Engineer: The target is LSU ribosomal protein L18AE.

Target sequence: MPHPTGPTDPNTEALIKAMKKKKEKFYLNLARHLAKSARSKVPVNVTKIGKFANNEPVAVPGKVLGSGEIKKPVVVYALSFSKSARRKITASGGKCLPLQDVDKKARIMI

Starting minibinder: DYYSEEEYENFVMELLGIAREYAKKGDVEGYRRKAEEVVERIKSKGLRIPAAEIADIVKSALEDAMEELEEAQ

Folding the sequences together gives this model.
């Protein structure tokens, strides 16, 4: 079973396919990271988003967790958000948006 | 009173890993004891994170782990 190296979720596979059809470097790179999510089991948390976002939207090819703190408003696109992550991002003035709606100005954050 | 981005992320991720382990066991008290050990270790290495932030990181790690377990059921 080839789970450590690729996605196993049909919805994620459909998103990867849709992004590859755009034929743009940003979306191809995002799709590549989505395909690696099972191999990289380290989630992105609000701490990393808050410390490394540089006044730009953030795209996370995976689930965002609420560990740590975030003290500034960040627009975040992700596959999903934990309840804690959604609470903290929203409380700081940010937004939690689905990854399918990602703006190519966003910074991909691993 | 300075810490690198990598050291901070490693601390947060270590707690999440511990929280996942203890959530599967249903052992919140065990998680607290292990988390305290990790916190003391990072303090002894000179990482200076405000106490309220530490408490929130410890709490959030367990919350996230419990949520993951519930979603898997």
């Amino acid at each position: 079973m080839p789970h450590p190296t690729g996605p196993t979720d049909p919805n994620t596979e459909a998103l990867i396919k849709a992004m590859k059809k755009k034929k743009e470097k940003f979306y191809l790179n995002l799709a590549r990271h989505l395909a690696k999510s099972a191999r990289s089991k380290v989630p992105v948390n609000v701490t990393k988003i808050g410390k490394f976002a540089n006044n730009e939207p953030v795209a996370v090819p995976g689930k965002v967790l609420g560990s740590g703190e975030i003290k500034k408003p960040v627009v975040v696109y992700a596959l999903s958000f934990s309840k804690s992550a959604r609470r903290k991002i929203t409380a700081s003035g940010g937004k939690c948006l689905p990854l399918q709606d990602v703006d190519k100005k966003a910074r991909i954050m691993i | 009173d300075y810490y690198s981005e990598e050291e901070y992320e490693n601390f947060v991720m270590e707690l999440l890993g511990i929280a996942r382990e203890y959530a599967k066991k249903g052992d919140v008290e065990g998680y607290r004891r292990k988390a305290e050990e990790v916190v003391e270790r990072i303090k002894s290495k000179g990482l200076r994170i405000p106490a309220a932030e530490i408490a929130d990181i410890v709490k959030s790690a367990l919350e996230d782990a419990m949520e993951e377990l519930e979603e898997a059921q």

Analyst: Every structure here is predicted, and every effect comes from a model's rating of the interface rather than a measurement.

Engineer: What does D64S, in the binder's helix 3, do?

Analyst: Predicted affinity decreases. In the starting design, which stays the parent, D64 rests against the target's L65 and hydrogen-bonds to its S82 and G66 backbone. With serine, the model cannot place the binder reliably. A shorter, uncharged side chain probably cannot span those partners as the carboxylate does.

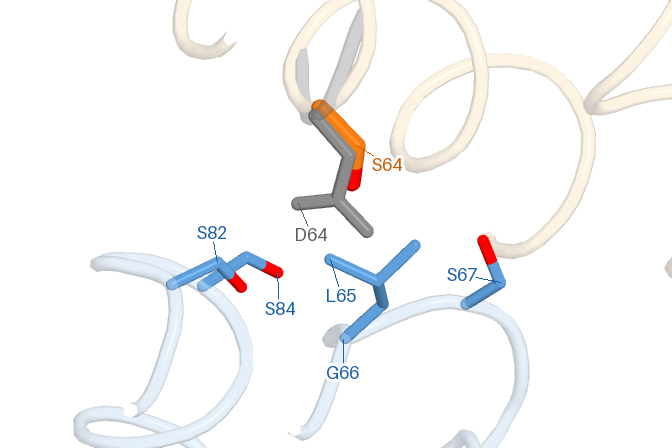
D64S laid onto the parent's pose, with the old side chain gray, the new one orange, and target residues including L65, G66 and S82 blue. Dashes in these pictures mark polar contacts in a single prediction; the text goes by what most predictions agree on, which may be fewer bonds.

Engineer: What about E36A+L69V, in helices 2 and 3?

Analyst: The pair outperforms the parent in silico and is carried forward. Neither position holds a steady target contact, before or after. Elsewhere, binder S60 gains a hydrogen bond to target S84, and binder M13 loses contact with target V42. The effect seems indirect, and neither replacement can be credited alone.

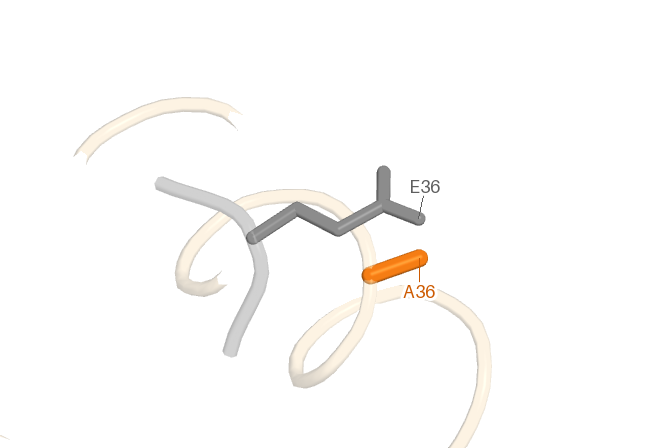
E36A, with no target residue near enough to draw.

Engineer: How does E5N+M13G, in helix 1, fare?

Analyst: It is less likely to bind, by the model. Binder E5 has a salt bridge and packing with target K51, whereas asparagine lies against target F52. Glycine removes binder M13's contact with target P43 and may also loosen the helix. Either loss could matter, despite a new salt bridge between binder E9 and target K48.

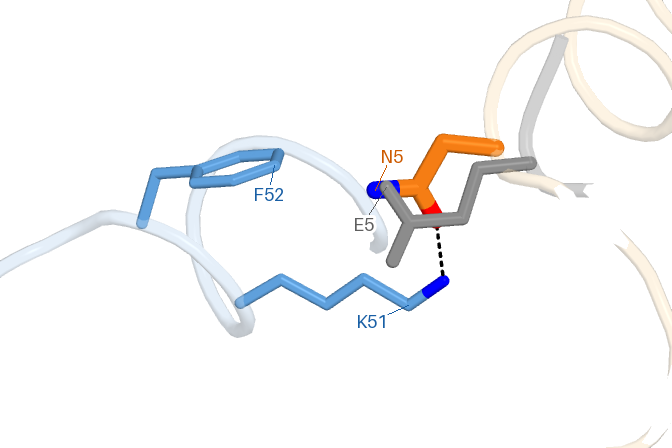
E5N beside target K51 and F52, with the old binder laid onto the new pose.

Engineer: And Y8F+S60D, across helices 1 and 3?

Analyst: Predicted affinity decreases sharply, and no dependable binding arrangement emerges. The parent's Y8 touches target T47 and G68, while its S60 hydrogen-bonds to target S84 and K88. Phenylalanine lacks tyrosine's hydroxyl, and aspartate brings charge to a site that may suit a neutral group. The trial cannot separate these effects.

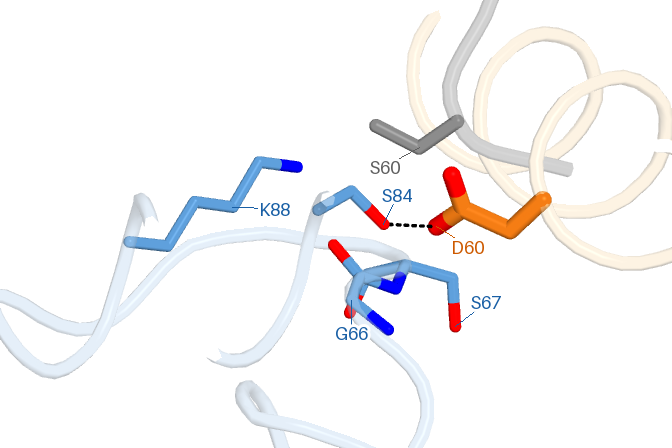
S60D with target G66, S67, S84 and K88.

Engineer: What happens with D56T+E67K, both in helix 3?

Analyst: The variant heavily underperforms in silico, and its placement is uncertain. In the parent, D56 forms a salt bridge with target K88, and E67 forms one with target K63 while also contacting target S82 and K83. Removing both acids and adding a positive charge plausibly suits this lysine-rich surface poorly.

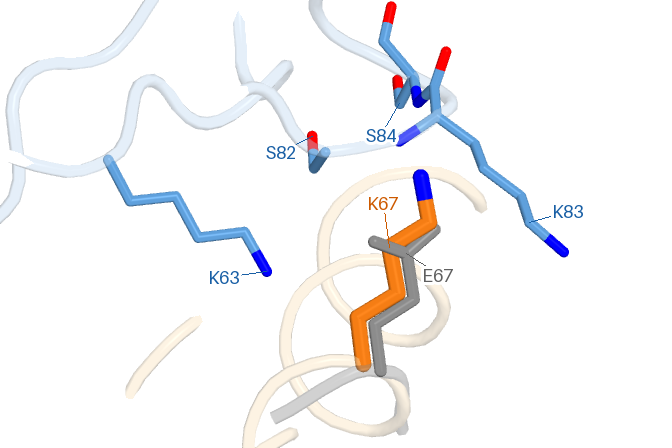
E67K laid onto the parent's pose, near target K63, S82, K83 and S84.

Engineer: What is the effect of R20D+E70F, in helices 1 and 3?

Analyst: By the model, the design is less likely to bind. Binder R20 grazes target K41, P43 and L65, and the shorter aspartate keeps no steady contact. Binder position 70 has none with either side chain. The hydrogen bond from binder S60 to target S84 also goes, but these small changes offer no firm explanation.

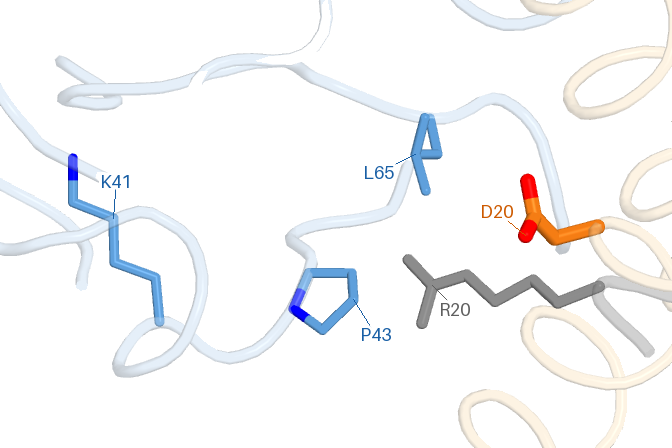
R20D with target K41, P43 and L65.

Engineer: Suppose two helix 3 acids trade lengths, in D56E+E67D?

Analyst: Predicted affinity decreases. Binder E56 keeps the salt bridge to target K88 and adds packing against target G68. Binder D67 gains a salt bridge to target K83 but gives up the target's K63 and S82. Since charge is unchanged, reach seems to matter at one or both positions.

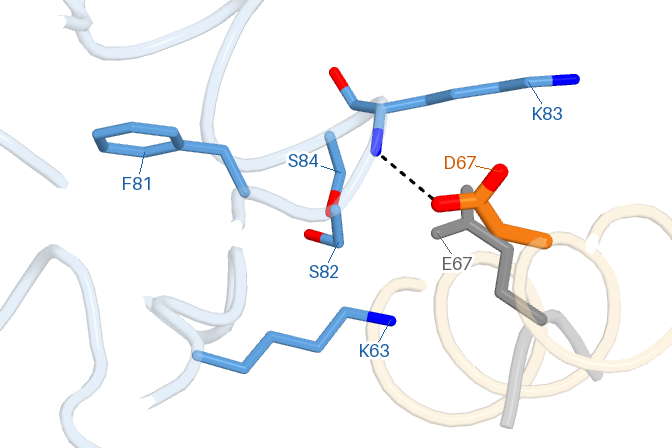
E67D among target K63, S82, K83 and S84.

Engineer: Where does S60Q+D64V, on neighbouring turns of helix 3, come out?

Analyst: It is far less likely to bind, by the model, which finds no convincing pose. The parent's S60 and D64 hydrogen-bond to the target's G66 backbone, S82, S84 and K88. Valine's side chain cannot make such bonds, and glutamine may be too long for serine's place.

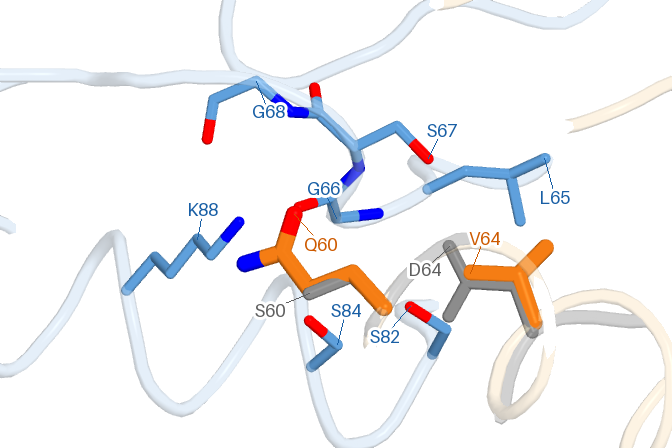
S60Q+D64V laid onto the parent's pose, with target L65, G66, S82, S84 and K88.

Engineer: What about E9Q alone, in helix 1?

Analyst: It underperforms in silico. E9 has no steady contact in this parent, and glutamine only brushes target N45 and K48. Farther away, binder E67 loses its salt bridge to target K63, and binder S60 its bond to target S84. Less negative charge near a basic surface may contribute, though the local contacts do not establish that.

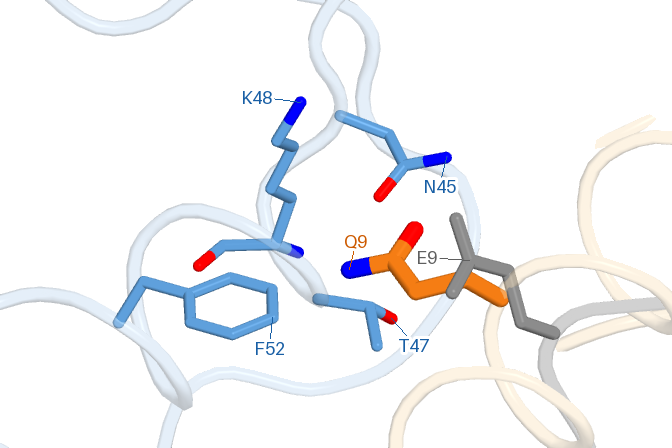
E9Q with target N45, T47, K48 and F52.

Engineer: And E63L, in helix 3?

Analyst: Predicted affinity is essentially unchanged, so the parent stays. Binder E63 forms a salt bridge with target R87, while leucine makes no lasting contact. That bridge appears dispensable. The bond from binder S60 to target S84 disappears here too, which argues against blaming earlier declines on its loss alone.

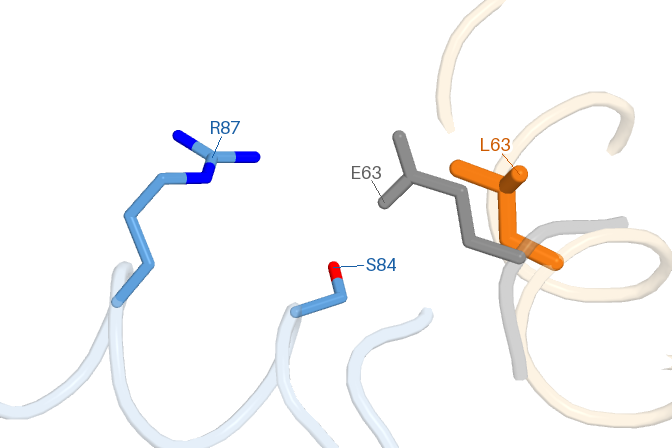
E63L beside target S84 and R87.

Engineer: How does S60T, also in helix 3, compare?

Analyst: Predicted affinity increases greatly, and this becomes the parent. Serine's hydrogen bonds to target S84 and K88 give way to threonine's packing against target G66 and S67. Binder D64 now bonds to target S84, and binder R20 to the target's K41 backbone, while the bridge to target R87 goes. The added methyl group probably fits snugly against the loop while keeping the side chain small and neutral.

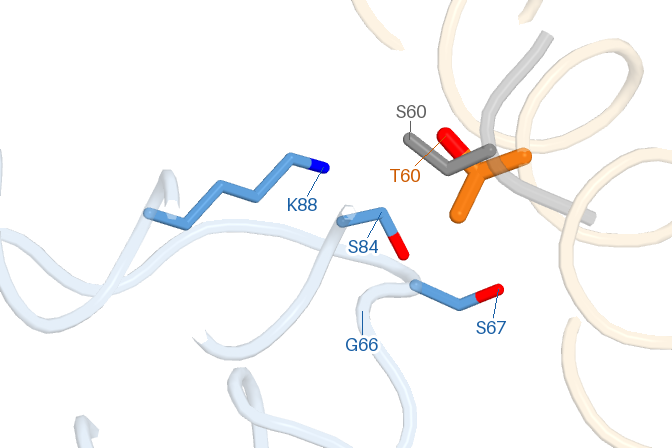
S60T with target G66, S67, S84 and K88.

Engineer: What comes of V12I+A61N, in helices 1 and 3?

Analyst: The design is more likely to bind, by the model, and both replacements join the parent. Binder V12 only skims target N45 and S67, whereas the larger isoleucine settles against target T47 and S67. At binder position 61, alanine's faint contact with target S67 becomes a hydrogen bond from asparagine. Both seem to close small gaps, though their separate contributions are unknown.

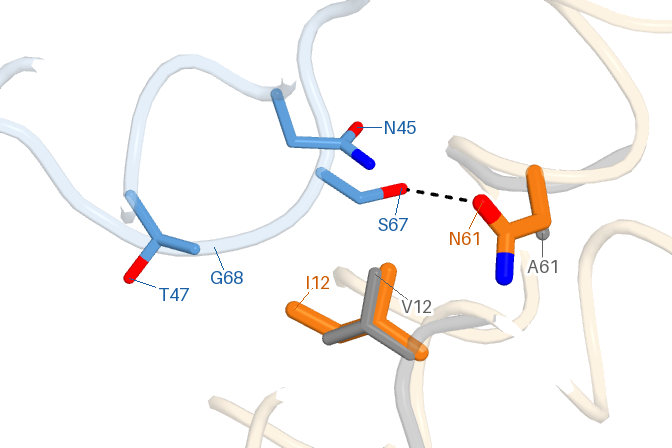
V12I+A61N with target N45, T47, S67 and G68.

Engineer: What does Y8F+D64H do to this parent?

Analyst: It underperforms by a wide margin in silico. Yet binder F8 still meets target T47, and binder H64 retains aspartate's target partners: L65, G66, S82 and S84. Some packing is lost elsewhere, including binder T60 against target S67, which becomes a hydrogen bond. The contacts hardly explain so large a drop; the lost charge, histidine's bulk or the missing tyrosine hydroxyl could be involved.

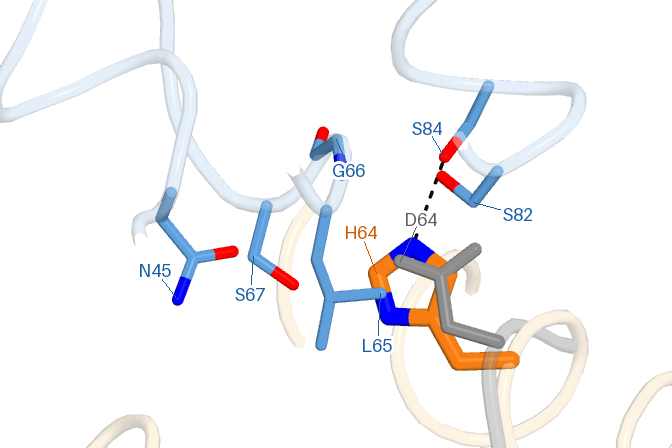
D64H with target L65, G66, S82 and S84.

Engineer: And D64E by itself?

Analyst: Predicted affinity decreases. Glutamate keeps the charge and the hydrogen bonds to target G66 and S82, but loses the one to target S84. Binder R20 also lets go of the target's K41 backbone, and binder E67 of target S82. This suggests that aspartate's length matters, with one extra methylene disturbing the surrounding fit.

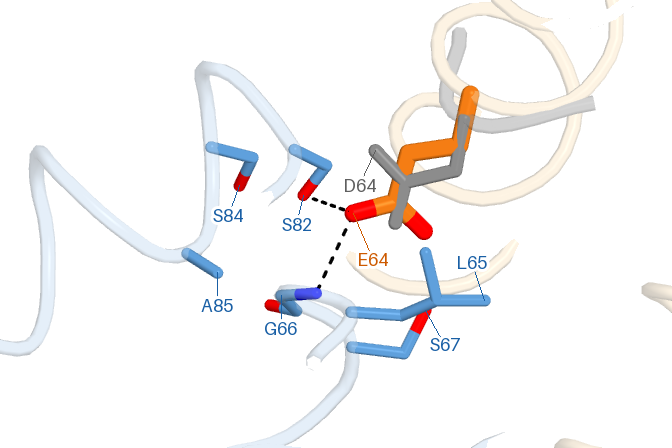
D64E near target L65, G66, S82 and S84.

Engineer: How about E9H+D64Y?

Analyst: By the model, that pair is less likely to bind. Binder position 9 loses a glancing contact with target T47. Tyrosine spreads over target P43, K63, L65 and S82 but makes none of aspartate's hydrogen bonds, and binder L16 comes away from target L65. Broader packing apparently does not make up for what the pair removes.

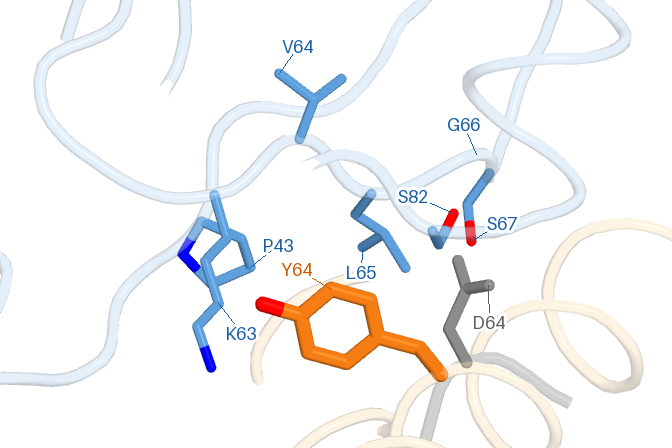
D64Y with target P43, K63, L65 and S82.

Engineer: What is the result for D64M+E67Q?

Analyst: Predicted affinity decreases steeply, and the model settles on no trustworthy pose. Methionine cannot reproduce binder D64's hydrogen bonds to target G66, S82 and S84. Glutamine removes the charge where binder E67 lies along target S82 and K83 and bonds to the latter's backbone. Losing neighbouring acids probably undermines this polar patch.

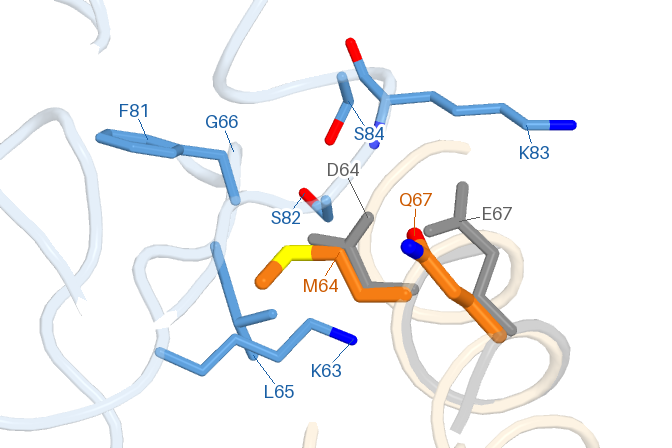
D64M+E67Q laid onto the parent's pose, with target L65, G66, S82, K83 and S84.

Engineer: Which design is best overall?

Analyst: The one carrying V12I+E36A+S60T+A61N+L69V. It far outperforms the start in silico, and its interface is predicted with confidence.

Its sequence: DYYSEEEYENFIMELLGIAREYAKKGDVEGYRRKAAEVVERIKSKGLRIPAAEIADIVKTNLEDAMEEVEEAQ

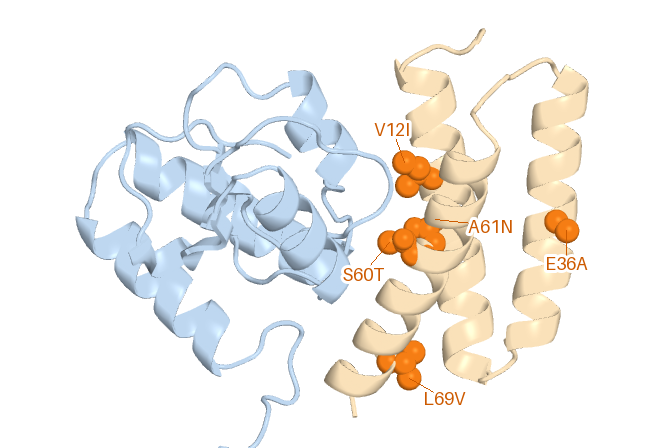
The whole final complex, with the target pale blue, the binder pale orange and side chains that differ from the start as orange spheres.

Engineer: So what does this target want from a binder?

Analyst: The predictions favor compact polar side chains on helix 3, facing the target's L65 to S67 loop and its S82 and S84. That means threonine at binder position 60 for close packing, and aspartate at 64 for hydrogen bonds. Asparagine at binder position 61 and isoleucine at 12, favored as a pair, both engage target S67.

Around that centre, the binder's acidic D56, E67 and E71 meet target K88, K83 and K63, respectively. On helix 1, the largely hydrophobic Y8, I12, M13 and L16 cover target T47, P43 and L65, while binder E5 lies against target K51 and the binder's long R20 reaches the target's K41 backbone.

The predictions argue most directly against replacing binder D64, even with glutamate, and also disfavor neutralizing binder E9. Paired trials give weaker grounds to avoid aspartate or glutamine at binder position 60, and to leave the binder's E5, Y8, M13, R20, D56 and E67 alone. The salt bridge to target R87 appears optional, whereas a close fit against the target's L65 to S67 loop appears central.